# Mutating a nanobody against an iron-dependent repressor

Our target was the iron-dependent repressor from Halobacteria: MTGASHYLLVLYLAEQRGSPPISPGHVADAVDRSPAATTEMLQRLEADGYLTYEPYDGATLTAEGRATAEELSETYDTLSRFFQDVFGLEEYESEAMELAGTVSPTVVDRLASTLLADTDDPSEDTEQSLSSAQSDSR

Our starting binder was this nanobody, numbered sequentially along its chain: QVQLQESGGGLVQPGGSLRLSCAASGFIFSMNSFRWYRQAPGEEREFVAFISSSGSSPNYADSVKGRFTISRDNGKNTLYLQMNSLKPEDTAVYFCVAADKNLDRSWGQGTQVTVSS

All the structures and binding outcomes here were computed rather than measured.

## Trial 1

Mutating the binder's Met31 to Asp, in CDR1, was predicted to enhance affinity over the starting design. Methionine had only grazed the target's Ser104 and Pro105, whereas aspartate hydrogen-bonded to its Ser104 and Thr106, where a loop entered a helix. A short polar side chain seemed to suit those hydroxyls. Although binder Arg105 lost its hydrogen bond to target Tyr50, this variant became the parent sequence.

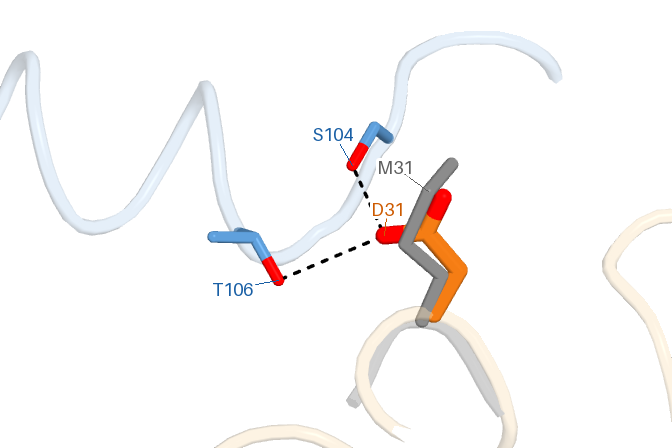
Binder Met31 to Asp beside target Ser104 and Thr106, with the old side chain gray, the new one orange and target residues blue. Dashes in these pictures mark polar contacts in a single prediction; some don't hold up in repeat predictions, and the text doesn't count them.

## Trial 2

The predicted effect of Lys101 to Leu and Arg105 to Lys, both in the binder's CDR3, was strongly favorable. Leu101 still rested against target Thr102 and restored a backbone hydrogen bond to target Ser5, seen in the starting design. Lys105, like arginine, met the target through a salt bridge to Glu64, a hydrogen bond to the Asp48 backbone and packing against Tyr50. Such similar contacts hardly explained the gain, and neither mutation could be credited alone. Both were carried forward.

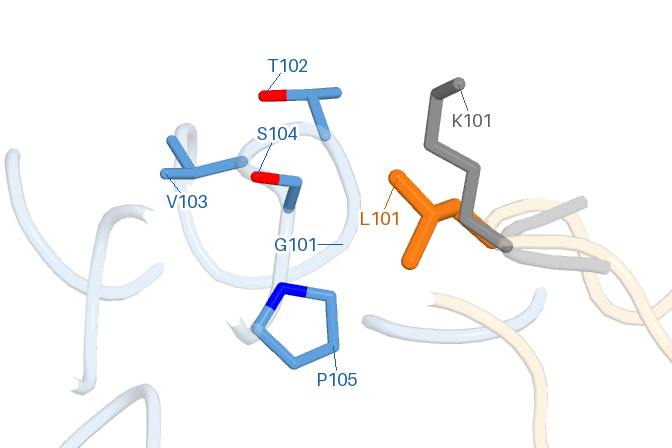
Binder Lys101 to Leu beside the target stretch from Gly101 through Pro105.

## Trial 3

When mutated by Asn102 to Glu and Lys105 to Asn in CDR3, the binder was expected to bind much less strongly. Its position 102 stayed peripheral, but Asn105 gave up lysine's bonds to target Glu64 and Asp48. The binder's framework Tyr37 also let go of Glu64. Probably a short, neutral side chain served this acidic patch poorly, and the parent sequence stood.

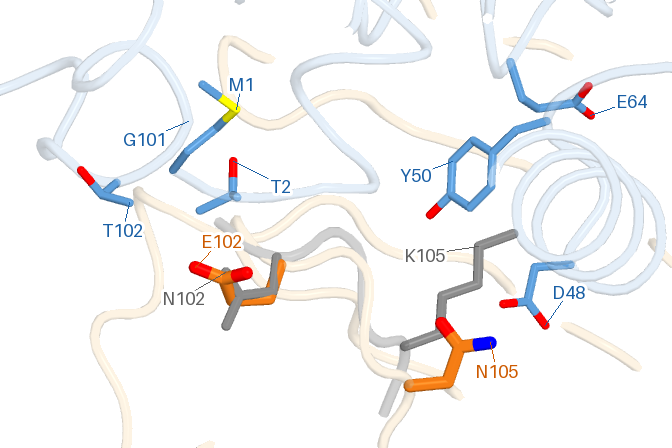
Binder Asn102 to Glu and Lys105 to Asn, with target residues including Asp48, Tyr50, Glu64 and Thr102.

## Trial 4

For the binder with Arg35 to Gly in CDR1 and Asn59 to Gln in CDR2, predicted binding strength shrank sharply. Gln59 leaned on target Ala67 just as asparagine had. Glycine, however, could not replace arginine's salt bridge to Glu64 or hydrogen bond to Thr68 on the same target helix, making it the likelier cause. Neither mutation was kept.

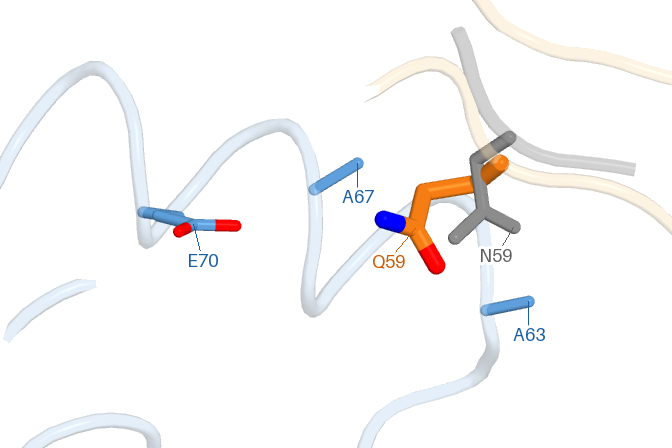
Binder Asn59 to Gln near target Ala63, Ala67 and Glu70.

## Trial 5

With Ser30 to His and Leu101 to Ile in the binder, computed binding stayed about level. His30, in CDR1, settled against target Thr106, which serine had only brushed. Ile101 kept leucine's contacts and added target Pro105. So the extra packing brought no evident benefit, and the parent sequence remained.

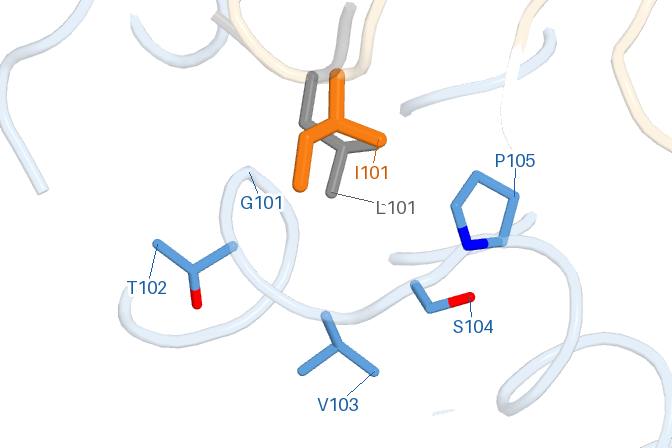
Binder Leu101 to Ile alongside target Gly101 through Pro105.

## Trial 6

Phe50 to Trp and Ser53 to Gly, in the binder's CDR2, were predicted to reduce affinity relative to the parent sequence. Tryptophan reached target Glu71 and hydrogen-bonded to target Thr68, while glycine lost serine's side-chain bond to Glu71 and its contact with target Pro105. Binder Asp31 and Arg35 also lost their respective hydrogen bonds to target Thr106 and Thr68. The losses apparently outweighed the gains, and the pair was dropped.

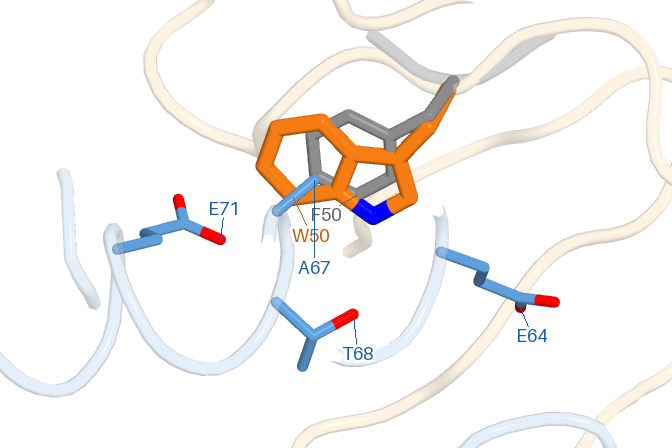
Binder Phe50 to Trp facing target Glu64, Ala67, Thr68 and Glu71.

## Trial 7

The modelled effect of Asp31 to Val and Lys105 to Tyr in the binder was severely detrimental. The old side chains had bonded to the target's Thr106 and Glu64, respectively. This variant could not be placed reliably on the target, so blaming the loss of those bonds was only a guess. It was set aside.

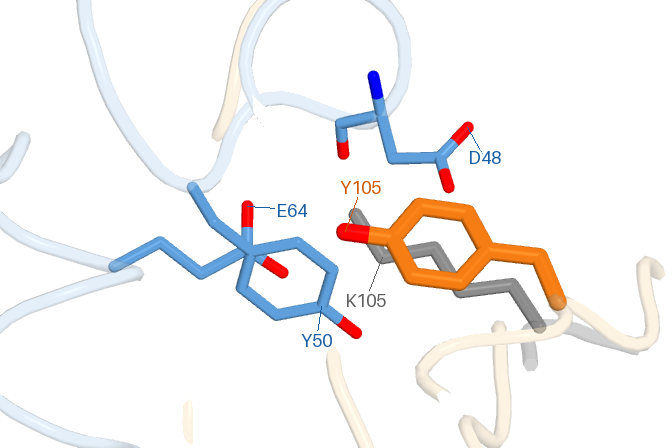
Binder Lys105 to Tyr, overlaid on the parent sequence's pose, near target Asp48, Tyr50 and Glu64.

## Trial 8

Given Ser52 to Lys and Ser54 to Lys in CDR2, the binder was expected to bind about as strongly as before. The serines had lain against or near target Glu71. Now Lys52 formed salt bridges with target Glu70 and Glu74, and Lys54 with target Glu74 and Asp109. Why no gain? Perhaps these bridges only repaid the cost of desolvating and ordering flexible lysines. The parent sequence kept its serines.

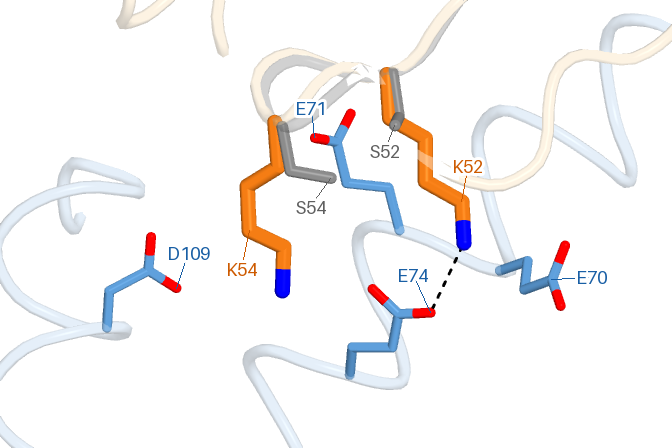
Binder Ser52 to Lys and Ser54 to Lys among target Glu70, Glu71, Glu74 and Asp109.

## Trial 9

For the binder's Ser30 to Gly variant, predicted binding strength persisted. Both residues merely skimmed target Thr106, suggesting that this side chain contributed little. The mutation was not adopted.

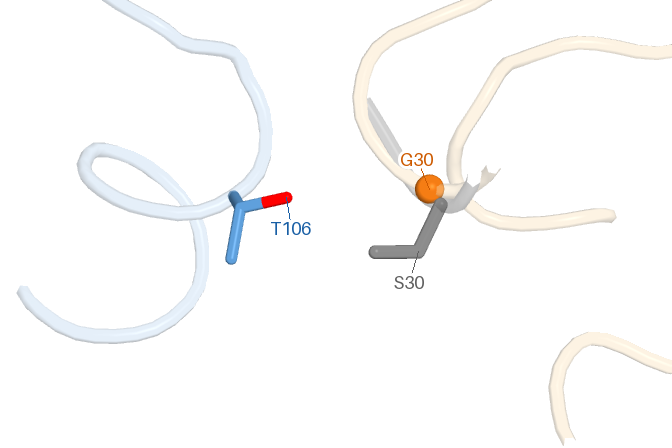
Binder Ser30 to Gly next to target Thr106.

## Trial 10

With the binder's Ser33 to Ala and Lys105 to Gln in place, predicted binding fell steeply. Ser33, in CDR1, had only a faint contact with target Glu71 to lose. Gln105 touched target Asp48 but lacked lysine's hydrogen bond and salt bridge, and binder Tyr37 again parted from target Glu64. That pointed once more to the missing positive charge, and the parent sequence stood.

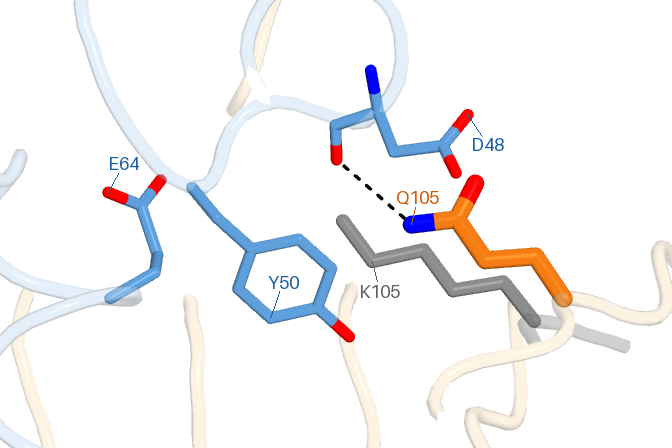
Binder Lys105 to Gln beside target Asp48, Tyr50 and Glu64.

## Trial 11

Asp31 to Phe and Arg35 to Leu, in the binder's CDR1, were predicted to reduce affinity greatly. Phe31 traded a hydrogen bond for packing against target Ser104, Thr106 and Val107. Leu35 still touched target Glu64, but could neither pair with its charge nor hydrogen-bond to target Thr68. Hydrophobic contact seemed a poor substitute for polar bonds here, and both mutations were discarded.

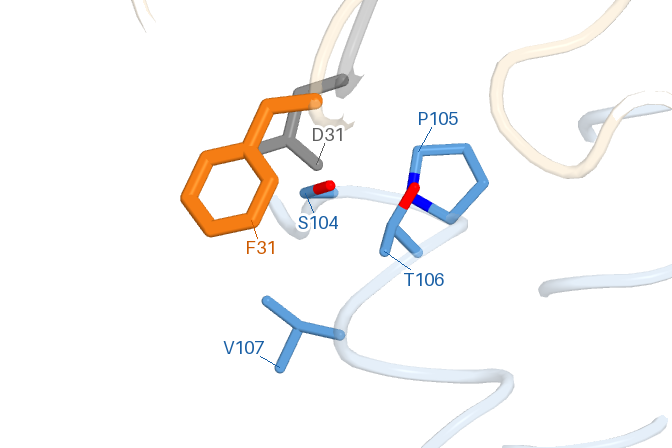
Binder Asp31 to Phe with target Ser104, Pro105, Thr106 and Val107.

## Trial 12

The computed effect of the binder mutations Ser53 to Lys and Asn102 to His was detrimental. Lys53 replaced serine's side-chain hydrogen bond to target Glu71 with a salt bridge, while His102 stayed at the fringe. The contacts did not explain the decline, though lysine may have been too bulky so close to the target helix. Neither mutation went forward.

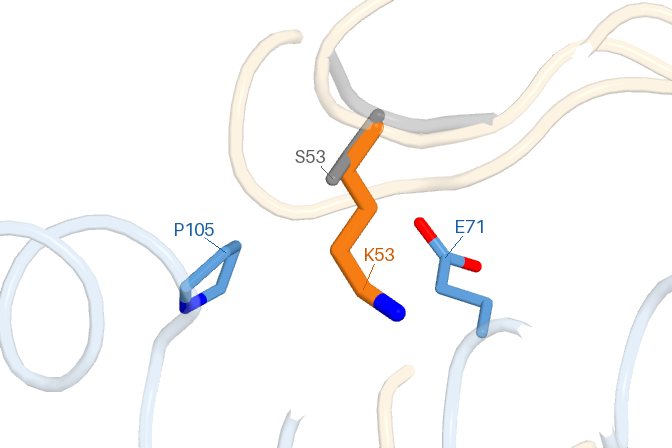
Binder Ser53 to Lys near target Glu71 and Pro105.

## Trial 13

When mutated by Asp31 to Asn, the binder was expected to bind roughly as strongly as the parent sequence. Asparagine rested against target Ser104 without aspartate's hydrogen bond to target Thr106. This lone mutation suggested that neither the charge nor that bond was essential, and that being compact and polar sufficed. Asp31 stayed.

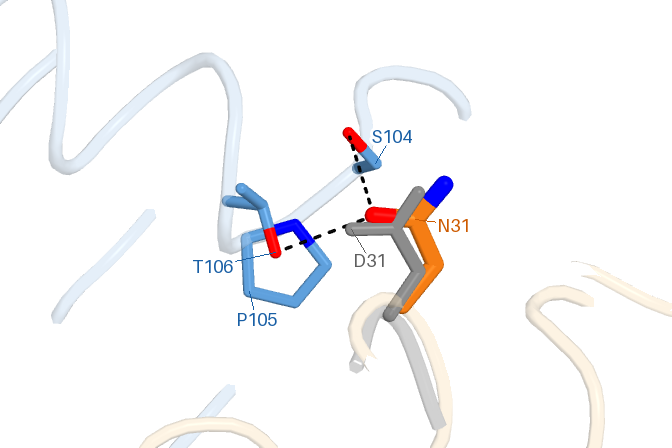
Binder Asp31 to Asn beside target Ser104, Pro105 and Thr106.

## Trial 14

For the binder carrying Phe50 to Arg and Asn59 to Leu in CDR2, modelled binding strength shrank. Both positions kept their contacts, and Arg50 added a hydrogen bond to target Thr68 and a salt bridge to target Glu71, while Leu59 reached target Ala63. Nothing there explained the loss, although burying a charge in place of an aromatic ring may have been costly. The parent sequence was retained.

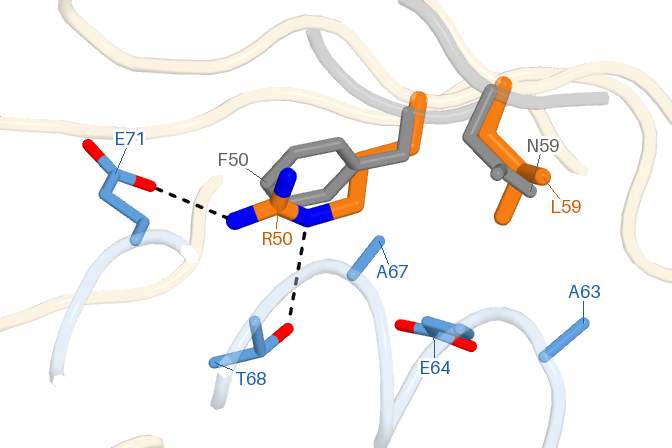
Binder Phe50 to Arg and Asn59 to Leu along target Ala63, Glu64, Ala67, Thr68 and Glu71.

## Trial 15

With Leu101 to His and Lys105 to Gln in the binder, predicted binding fell a long way. His101 exchanged the hydrogen bond to target Ser5 for one to the backbone of target Thr102. Gln105 again made no salt bridge, and binder Arg35 also lost its hold on target Glu64 and Thr68. Leaving Glu64 without these positive partners plausibly did much of the damage. The pair was dropped.

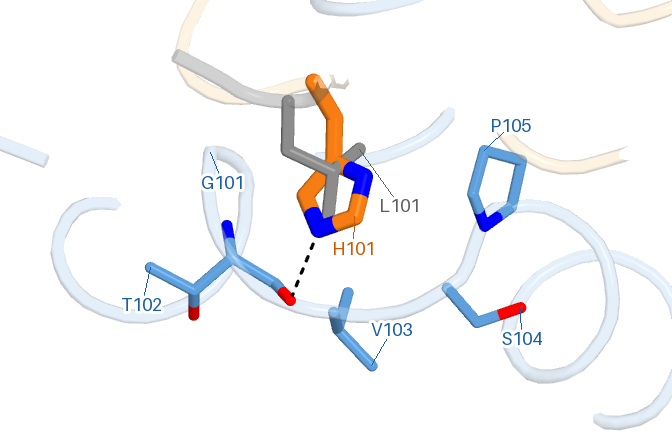
Binder Leu101 to His next to target Gly101 through Pro105.

## Trial 16

Phe34 to Met in the binder's CDR1 and Pro58 to Ala in its CDR2 were predicted to enhance affinity over the parent sequence. Neither position touched the target consistently, before or after, so the contacts offered no explanation. One or both may have helped the binding loops settle. Both were kept.

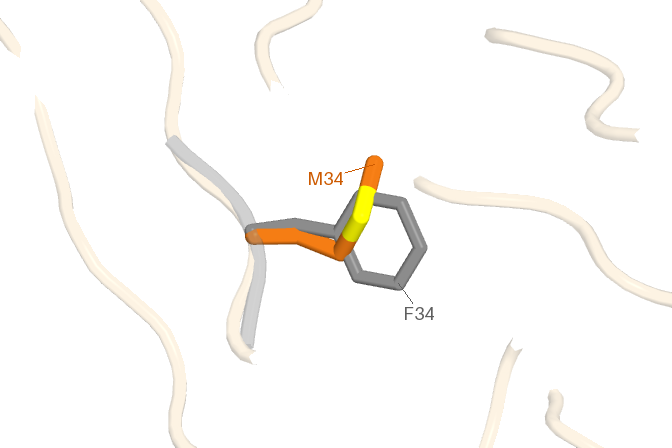
Binder Phe34 to Met, with no target residue near enough to be drawn.

## What the predictions favored

The best design combined Met31 to Asp, Phe34 to Met, Pro58 to Ala, Lys101 to Leu and Arg105 to Lys. It was predicted to bind far better than the start, through a confidently modelled interface.

Here was its sequence: QVQLQESGGGLVQPGGSLRLSCAASGFIFSDNSMRWYRQAPGEEREFVAFISSSGSSANYADSVKGRFTISRDNGKNTLYLQMNSLKPEDTAVYFCVAADLNLDKSWGQGTQVTVSS

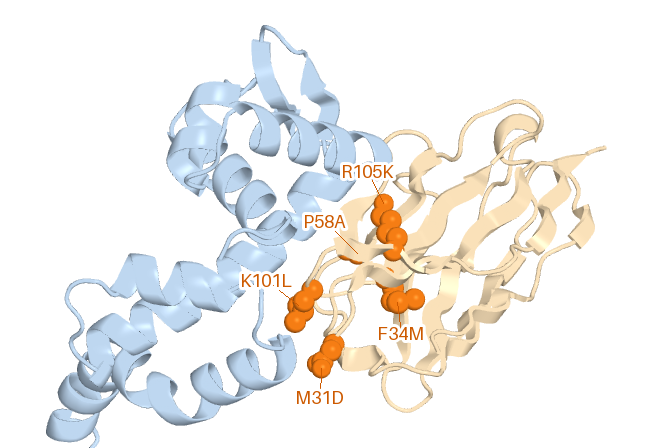
The whole final complex, with the target pale blue, the binder pale orange and side chains differing from the start as orange spheres.

So what did this target want? Above all, the predictions favored long, positive side chains at binder positions 35 and 105, converging on target Glu64. Every variant lacking either charge fared far worse, although each carried another mutation too. Along that target helix, the binder's aromatic Tyr37, Phe47 and Phe50 provided packing, as did Asn59, and its small Ser53 hydrogen-bonded to target Glu71.

Elsewhere on the binder, the models favored a compact polar Asp or Asn at 31 and accepted an aliphatic Leu or Ile at 101. Binder Leu103 nestled against target Ala4, Ser5, Leu8 and Tyr50, and binder Asp104 paired with target Arg44, though neither position was varied.

The predictions argued against neutralizing binder positions 35 or 105 and, more tentatively, against replacing its Phe50 or Ser53. Nor did they reward simply adding positive charge, since no variant with new salt bridges from CDR2 came out ahead.